Client: The residue that catches my eye on this target is a tryptophan on a helix, a broad aromatic surface flanked by charged neighbours. The target is NADH-quinone oxidoreductase subunit C from Bacillota, and the sequence may be only one domain of it. The starting binder is a minibinder of 90 residues.

Target sequence: MSQPLLDKVLNKIEELSGLEVVIESKLNFEEPFLIIDSENWKADIPQMLRDDEELRFDFLCCLTGVDYEEHMEVIYNFYSMELDHYLCIKVKTPRSNPKVISVQPIWRTADWHEREAYDLLGIEFSGHPNLKRILLDDDWEGHPLRKDYKFNKEEMGLS
Starting binder: HHFFFFYFYNPEDALILISLYVEAMEELFERNTDSEKYLKNMAKFLAELIEVAQEAIKKYKDDDEEILKKLYKALKTLEKLEDKVMERLQ

Predicted structure:
């Protein structure tokens, strides 16, 4: 049941860090959904999500950066192969200094997704072993998926 | 249901991303569980990853030969894992 899973996740987070770290919790299409501020998204929470016997999120399906203009988010889609359940967590970070922890040490598939989000949006992932651009040149100015990005080529008349 | 919404910008990035998911599937398989639910879930993800690898190979067929060889190797690993999962389900 999706509501019992949501309650269980919230209880485990409360035991670890206090419930105040969770900004919002709900069911989206019967799947648990949480919003956590990046200041409160510390390694102990994702580590617990993977290791807890009742949660056992052993697979990161996807990690996505999003620019919502007022803030940015990193969206994590977790799955448990063992327990057959899903969890979505959105980590909110300010646009002016977007920074979250890296979960690459916990789910190795995060490596590339974090680099993609860094490259295209400028979200920094603290503790990533090799946080470098993957798509754009190292000297490329800015982050083109930001909503306030100006395409310098067009402004300079280059096509 | 689609679990992976990957966009590949070039063959090197496709290889890196696919290789990371191959490693994840290998780790999950090494847990050596006979759980029918676990194995059926692995089979779903493996089938989708196989399609992703096939699409990458098709898209970059005339590109970097060394990367293409590694993509074929990744595809073979995924197919072998799928076979092992299906054998255990029987």
């Amino acid at each position: 049941m999706s509501q019992p899973l949501l309650d269980k996740v919230l209880n485990k987070i409360e035991e670890l860090s206090g419930l105040e770290v969770v900004i919002e919790s709900k069911l989206n299409f019967e799947e648990p959904f949480l919003i956590i501020d990046s200041e409160n998204w510390k390694a102990d929470i994702p580590q617990m999500l993977r290791d807890d016997e009742e949660l056992r999120f052993d697979f990161l399906c996807c990690l996505t950066g999003v620019d919502y203009e007022e803030h940015m988010e990193v969206i994590y889609n977790f799955y448990s192969m063992e327990l057959d359940h899903y969890l979505c967590i959105k980590v909110k970070t300010p646009r002016s200094n977007p920074k979250v922890i890296s979960v690459q040490p916990i789910w190795r598939t995060a490596d590339w997704h974090e680099r993609e989000a860094y490259d295209l949006l400028g979200i920094e992932f603290s503790g990533h072993p090799n946080l470098k651009r993957i798509l754009l040149d190292d000297d490329w100015e800015g982050h083109p998926l930001r909503k306030d990005y100006k395409f310098n080529k067009e402004e300079m008349g280059l096509s | 249901h689609h679990f992976f919404f990957f966009y590949f910008y070039n063959p090197e990035d496709a290889l890196i991303l696919i290789s990371l998911y191959v490693e994840a599937m290998e780790e999950l398989f090494e847990r050596n569980t006979d759980s029918e639910k676990y194995l059926k879930n692995m089979a779903k993800f493996l089938a989708e990853l196989i399609e992703v690898a096939q699409e990458a190979i098709k898209k970059y067929k005339d590109d970097d030969e060394e990367i293409l060889k590694k993509l074929y190797k990744a595809l073979k690993t995924l197919e072998k894992l799928e076979d092992k999962v299906m054998e255990r389900l029987q």

What does the starting design do around that tryptophan?

Consultant: The tryptophan is target Trp112. In the starting model, binder residues Tyr9, Asp13, Ile16, Leu17 and Leu20 all pack on it. Tyr9 also hydrogen-bonds to target Glu116. Further along, the binder's Tyr21, Met25, Leu28, Tyr38, Asn41 and Phe45 cover a second patch, built around target Phe59, Tyr79 and Met81. The structures are predicted, and every verdict on binding is likewise a computed judgement, drawn from how a structure prediction model rated the interface; nothing here is measured.

Client: Start with L28Y, on the binder's first helix. What does this mutation do?

Consultant: L28Y is predicted to be strongly damaging. Leu28 packs on target Asp58 and Met81. With tyrosine the model no longer settles on a reliable arrangement, so the new contacts can't be read. A plausible reason is size: the larger, more polar ring may not fit where leucine did. The working design keeps Leu28.

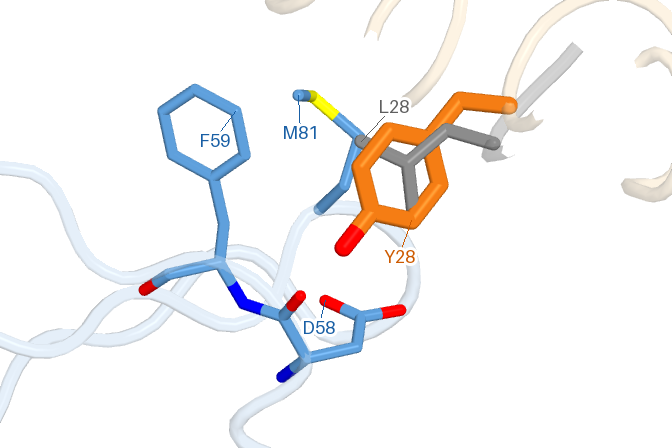
Close-up of L28Y, with the old side chain gray, the new one orange, and target residues Asp58, Phe59 and Met81 blue. In every panel, a dashed line is a polar contact in that particular model; the text goes by what most predictions agree on, which may be fewer bonds.

Client: Next is E87K, on the third helix. How does reversing that charge fare?

Consultant: Predicted binding is essentially unchanged with E87K. Neither Glu87 nor Lys87 makes a lasting contact with the target, which fits the flat result. The mutation is tolerated but not adopted, so Glu87 stays.

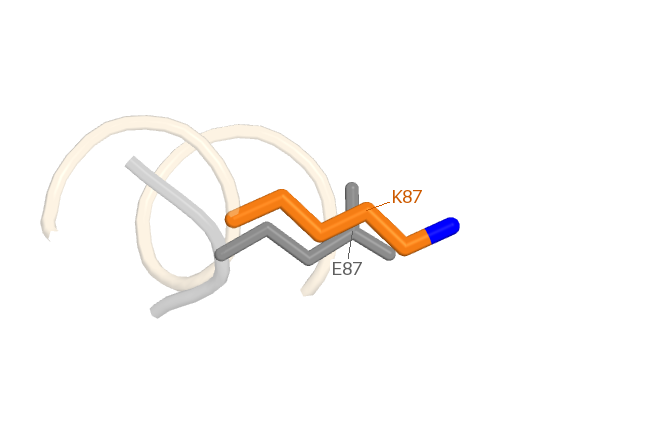
Close-up of E87K, where no target residue is close enough to be drawn.

Client: Now I16E, on the first helix beside target Trp112. What is the effect of an acid there?

Consultant: I16E is superior by the score, and it is carried forward. Ile16 offers only packing on Trp112. Glu16 keeps that packing and adds a salt bridge with target Arg115, although it also sits near the like-charged target Asp111. Nearby, the binder's Leu20 now packs on target Arg108. The likely gain is that an acid suits this mixed, partly basic surface better than a purely greasy side chain.

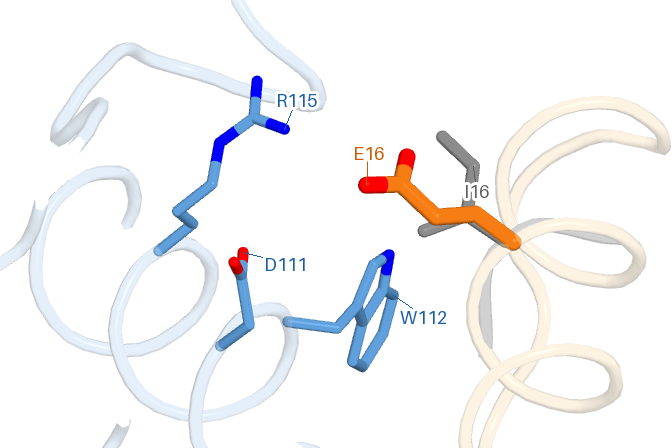
Close-up of I16E, with target residues Asp111, Trp112 and Arg115.

Client: The next variant combines Y21W and L28K on the first helix with Y38F on the second. What happens?

Consultant: The combination Y21W, L28K and Y38F is predicted to weaken binding severely. In the working design, Tyr21 packs on target Phe59 and Thr109 and hydrogen-bonds to His113 and to the backbone of Cys61. Leu28 packs on Asp58 and Met81, and Tyr38 on Met81 and Glu82. The variant has no dependable pose, so its contacts can't be compared. Tryptophan cannot reproduce both of tyrosine's hydrogen bonds, which may contribute, but the three mutations can't be separated. None is kept.

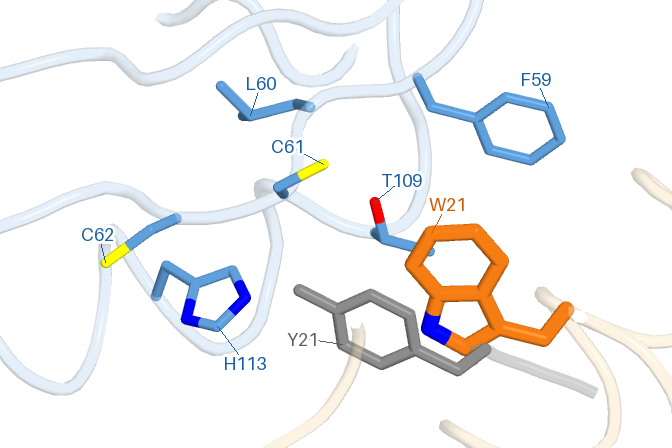
Close-up of Y21W, with target residues Phe59, Leu60, Cys61, Cys62, Thr109 and His113.

Client: What about F6V, in the loop before the first helix?

Consultant: Predicted binding is reduced by F6V. Phe6 packs on target His113, whereas Val6 has no lasting contact with the target. The salt bridge between the binder's Glu23 and target Arg108 disappears as well. The simplest inference is that valine is too small to replace the phenylalanine ring against the histidine. Phe6 remains.

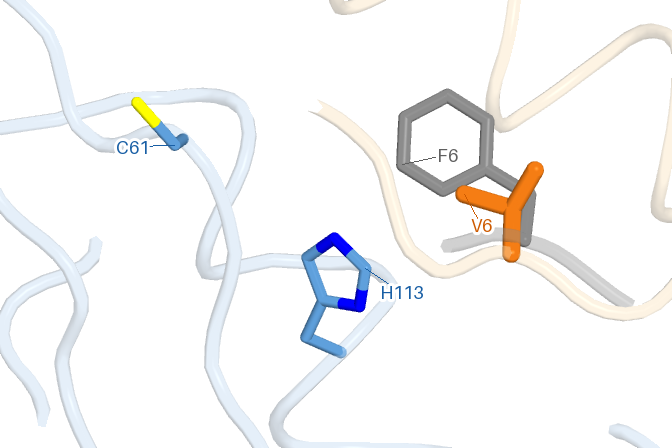
Close-up of F6V, with target residues Cys61 and His113.

Client: Then L20D on the first helix, with Y38H and F45R on the second. How does that variant compare?

Consultant: L20D, Y38H and F45R together are far inferior by the score. Before the change, Leu20 packs on target Arg108 and Thr109, Tyr38 on Met81 and Glu82, and Phe45 on Phe59, Cys61, Tyr79 and Met81. Afterwards the predicted placement is too uncertain to interpret. Putting charge at two packing positions probably hurts, but the result can't be assigned to any one mutation. The working design is unchanged.

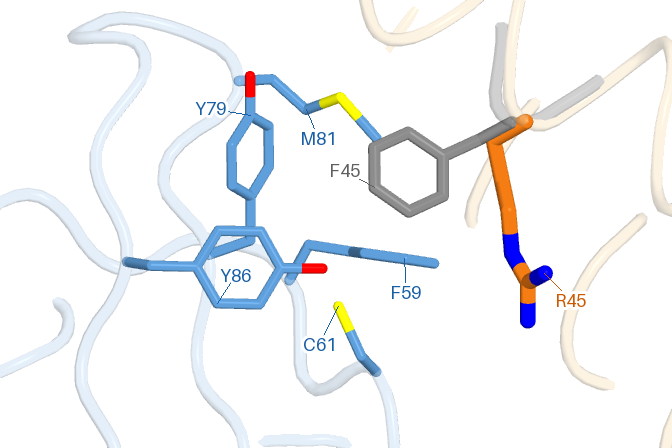
Close-up of F45R, with the variant laid onto the earlier design's pose and target residues Phe59, Cys61, Tyr79, Met81 and Tyr86.

Client: Y38F on its own removes just a hydroxyl from the second helix. What does it do?

Consultant: Y38F is predicted to be damaging, though not drastically. Tyr38 and Phe38 both pack on target Met81 and Glu82, so the listed contacts don't explain the loss. The lost hydroxyl is the only chemical difference, and this polar group may matter in some way the contacts don't capture. Tyr38 stays.

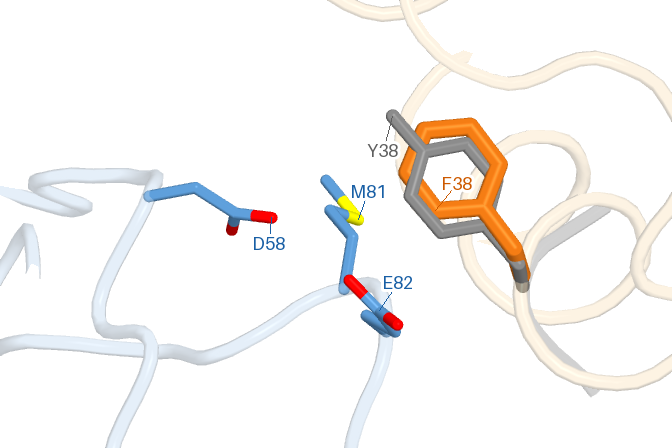
Close-up of Y38F, with target residues Asp58, Met81 and Glu82.

Client: The next variant has D13G and R31A on the first helix and M42L on the second. What is the verdict?

Consultant: Predicted binding is greatly improved by D13G, R31A and M42L, and all three join the working design. Asp13 packs on target Trp112, while Gly13 only grazes it. Arg31 sits close to the like-charged target Arg50, and Ala31 makes no lasting contact. Leu42 packs on Met81 more firmly than Met42 did. Around them, Leu20 moves from Arg108 to Trp112, and Leu28 adds Phe59. Glu16 loses its salt bridge with Arg115, along with its closeness to Asp111. Relief of the repulsion at position 31 is one possible contributor, but the gain belongs to the group.

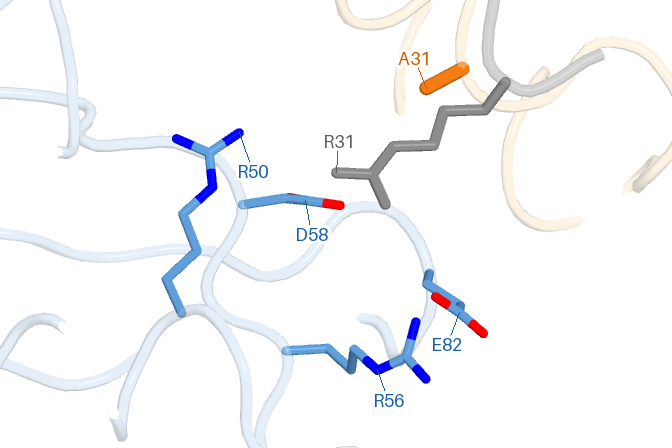
Close-up of R31A, with target residues Arg50, Arg56, Asp58 and Glu82.

Client: How about H1R at the start of the chain, E27D on the first helix and K37R on the second?

Consultant: H1R, E27D and K37R are predicted to be advantageous together, and all three are carried forward. Positions 1 and 27 have no lasting target contact before or after. Lys37 lies loosely near target Glu82, Leu83 and Asp84; Arg37 packs on Leu83 and hydrogen-bonds to its backbone. The binder's Ser35 also gains a hydrogen bond to Glu82. Arginine's greater capacity for hydrogen bonding makes K37R the likeliest source of the gain, though no variant tests it alone.

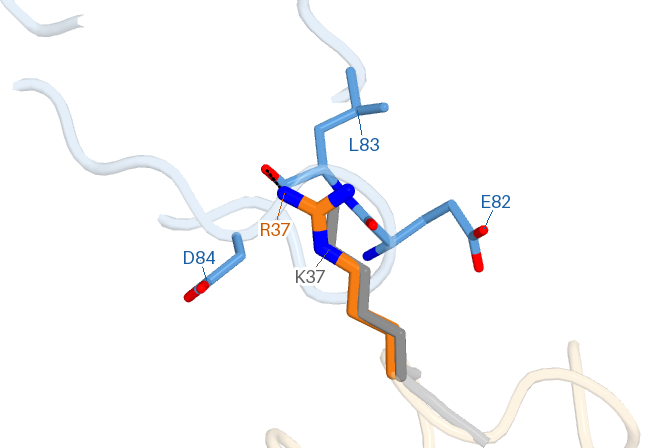
Close-up of K37R, with target residues Glu82, Leu83 and Asp84.

Client: Now L28H on the first helix, F45A on the second and K70D on the third. What does this variant do?

Consultant: L28H, F45A and K70D are predicted to weaken binding greatly. His28 keeps leucine's packing on target Asp58, Phe59 and Met81, and even adds a hydrogen bond to the backbone of Asp58. Ala45 is left just brushing Met81, where Phe45 packs on Phe59, Cys61, Tyr79 and Met81. Position 70 has no lasting contact either way. Ser35 loses its hydrogen bond to Glu82, while Phe3 gains packing on Tyr79 and Tyr21 a hydrogen bond to the backbone of Leu60. The small alanine is the most visible loss, but the effects aren't isolated. The working design keeps its residues.

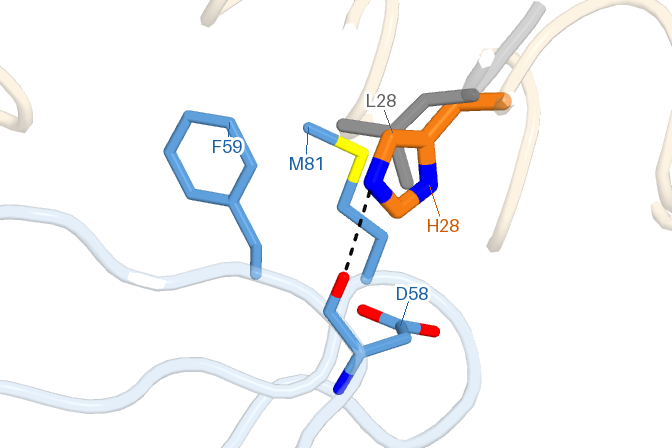
Close-up of L28H, with target residues Asp58, Phe59 and Met81.

Client: And F45V alone, at that same place on the second helix?

Consultant: F45V is superior by the score, and it enters the working design. Val45 still packs on target Phe59, Tyr79 and Met81, giving up only Cys61. Meanwhile the binder's Phe3 now packs on Cys61, Tyr79 and Tyr86. One inference fits: valine is small enough to make room for Phe3, yet large enough to keep a greasy contact of its own.

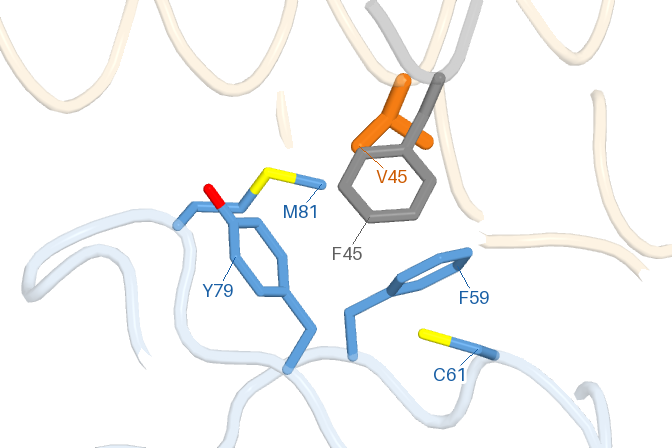
Close-up of F45V, with target residues Phe59, Cys61, Tyr79 and Met81.

Client: Consider F3V in the loop, with L17Y and L20E on the first helix. How does it fare?

Consultant: F3V, L17Y and L20E together are predicted to be highly damaging. In the working design, Phe3 packs on target Cys61, Tyr79 and Tyr86, Leu17 on Trp112 and His113, and Leu20 on Arg108, Thr109 and Trp112. The variant's pose is too unsure to show what replaces them. Shrinking one packing residue and charging another is a reasonable suspicion, but no single mutation can be blamed. All three original residues stay.

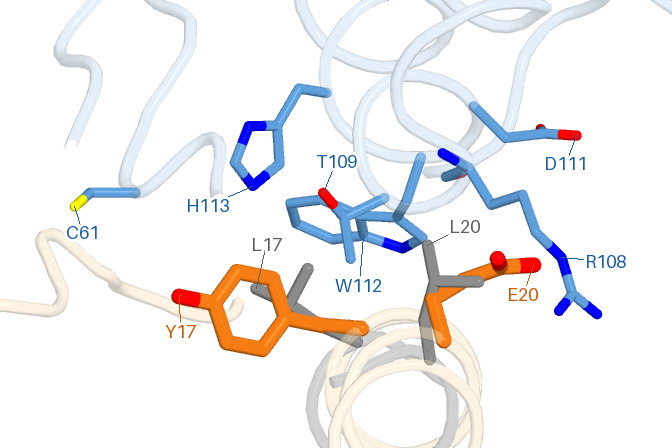
Close-up of L17Y and L20E, with target residues Cys61, Arg108, Thr109, Asp111, Trp112 and His113.

Client: What does Y9K do, in the loop near Trp112?

Consultant: Predicted binding is reduced with Y9K. Tyr9 packs on target Trp112, Glu116, Leu120 and Leu135, and hydrogen-bonds to Glu116. Lys9 forms a salt bridge with Glu116 and still packs on the two leucines, but it loses Trp112. Elsewhere, Phe5 gains packing on Cys62 and Glu23 a salt bridge with Arg108. It seems the new charge pairs don't repay the lost aromatic contact. Tyr9 stays.

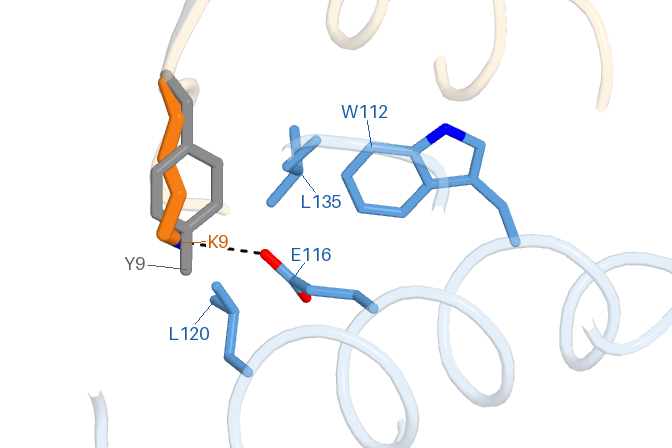
Close-up of Y9K, with target residues Trp112, Glu116, Leu120 and Leu135.

Client: The next variant repeats Y9K and adds L28F and Y38H. What is the outcome?

Consultant: Y9K, L28F and Y38H are inferior by the score as a set. Lys9 again trades Trp112 for a salt bridge with Glu116. Phe28 packs on target Asp58, Met81 and Glu82 but loses Phe59, and His38 keeps Glu82 but loses Met81. The binder's Asn41 also loses its packing and hydrogen bond to Tyr79, while Glu16 exchanges a hydrogen bond to Trp112 for packing on it. Y9K is already unfavorable alone, so it probably contributes; the shares of the other two remain unknown. Nothing is adopted.

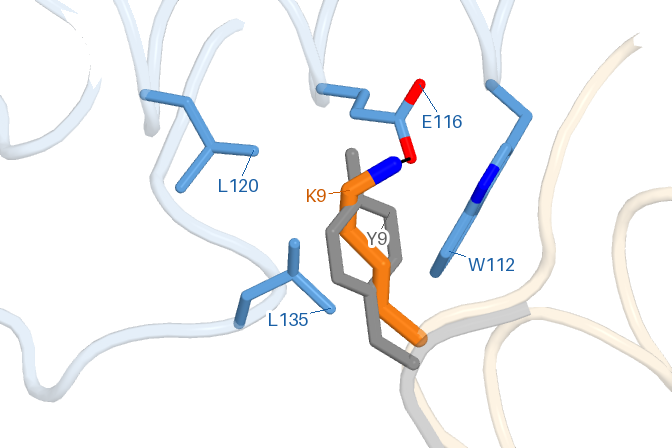
Close-up of Y9K in the variant with L28F and Y38H, with target residues Trp112, Glu116, Leu120 and Leu135.

Client: Then S35T in the loop between the first two helices, with Y38R and L42W on the second helix. What do they do?

Consultant: S35T, Y38R and L42W are predicted to weaken binding severely. Ser35 has only a marginal contact with target Glu82, but Tyr38 packs on Met81 and Glu82, and Leu42 on Met81. The variant yields no trustworthy pose. Replacing two packing side chains with a charged one and a much bulkier one may disturb the Met81 patch, though the mutations can't be told apart. The working design stands.

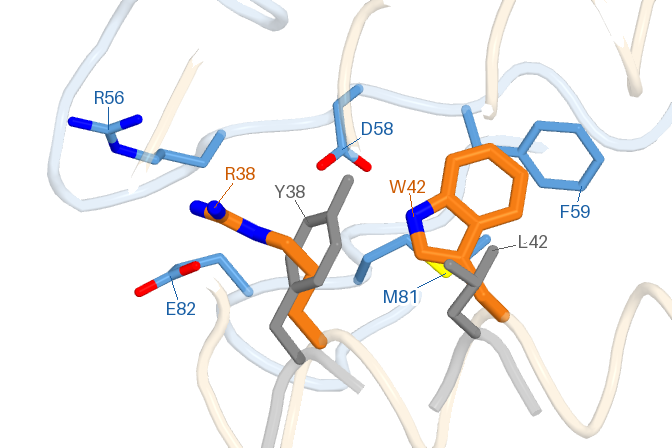
Close-up of Y38R and L42W, with the variant laid onto the earlier design's pose and target residues Arg56, Asp58, Phe59, Met81 and Glu82.

Client: How about F3L and F4Y in the opening loop, with L17Q on the first helix?

Consultant: Predicted binding is sharply reduced by F3L, F4Y and L17Q. Leu3 packs on target Phe59 instead of Cys61, Tyr79 and Tyr86. Tyr4 leaves Phe59 for Cys62 and Asn77, with a hydrogen bond to Asn77. Gln17 keeps Trp112 but loses His113, and Phe6 and Tyr21 lose their packing on that histidine too. Glu16 also loses its hydrogen bond to Trp112. The likely theme is that greasy packing is lost and one new polar contact doesn't make up for it. The mutations are not separable, and none is kept.

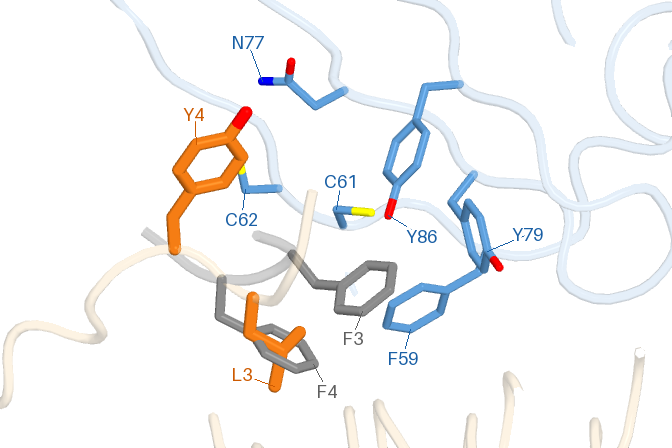
Close-up of F3L and F4Y, with target residues Phe59, Cys61, Cys62, Asn77, Tyr79 and Tyr86.

Client: And F4Y with Y9A in the loop, plus L17A on the first helix?

Consultant: F4Y, Y9A and L17A are predicted to be severely damaging in combination. Tyr4 packs on target Cys62 rather than Phe59. Ala9 hardly reaches Leu135, losing Trp112, Glu116 and Leu120, and Ala17 keeps Trp112 but not His113. Phe3 shifts to Phe59, away from Cys61, Tyr79 and Tyr86. New salt bridges, Glu16 with Arg115 and Glu23 with Arg108, don't rescue the score. Two alanines probably leave too little side chain to cover the surface, but the blame is shared. The working design keeps Phe4, Tyr9 and Leu17.

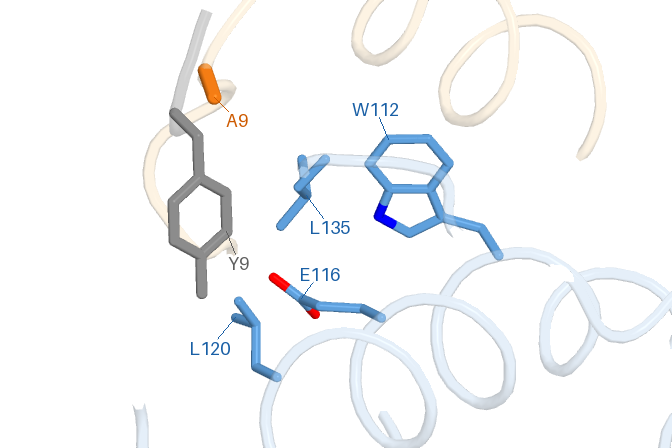
Close-up of Y9A, with target residues Trp112, Glu116, Leu120 and Leu135.

Client: So which design comes out best?

Consultant: The best is the working design carrying H1R, D13G, I16E, E27D, R31A, K37R, M42L and F45V. Its predicted interface is confident, and by the score it is far superior to the starting design. Whether it binds in reality is unknown.

Final binder: RHFFFFYFYNPEGALELISLYVEAMEDLFEANTDSERYLKNLAKVLAELIEVAQEAIKKYKDDDEEILKKLYKALKTLEKLEDKVMERLQ

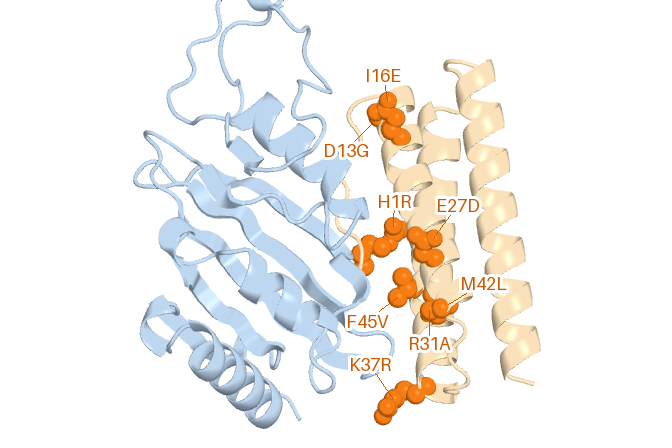
The whole final complex, with the target pale blue, the binder pale orange, and the side chains that differ from the start shown as orange spheres.

Client: What, then, does this target want from a binder?

Consultant: Around target Trp112 and His113, the predictions favor aromatic and greasy side chains: Phe6, Tyr9, Leu17 and Leu20. Single mutations support Phe6 over valine and Tyr9 over lysine; the evidence for the two leucines comes only from combinations. Position 16, at the edge of Trp112, is different, because there glutamate is preferred to isoleucine.

Around target Phe59, Tyr79 and Met81, the predictions favor a close fit. Leu28 is clearly preferred to tyrosine, and valine at 45 to phenylalanine. Alanine at 45 appears only in a losing group, so it is a caution rather than a proven fault. Tyr38 should keep its hydroxyl, even though the contacts don't say why. Phe3, Phe4 and Tyr21 also look worth keeping, but their replacements were never tested alone. Leu42 and Arg37 arrived in winning groups, so their individual value is likewise unproven.

What to avoid is trading broad packing for a lone charge or hydrogen bond, as Y9K shows, and placing charge at greasy positions such as 20, 38 or 45, where the warning comes from combinations. Positive charge near target Arg50 is also suspect. Away from the interface, position 87 appears free to vary.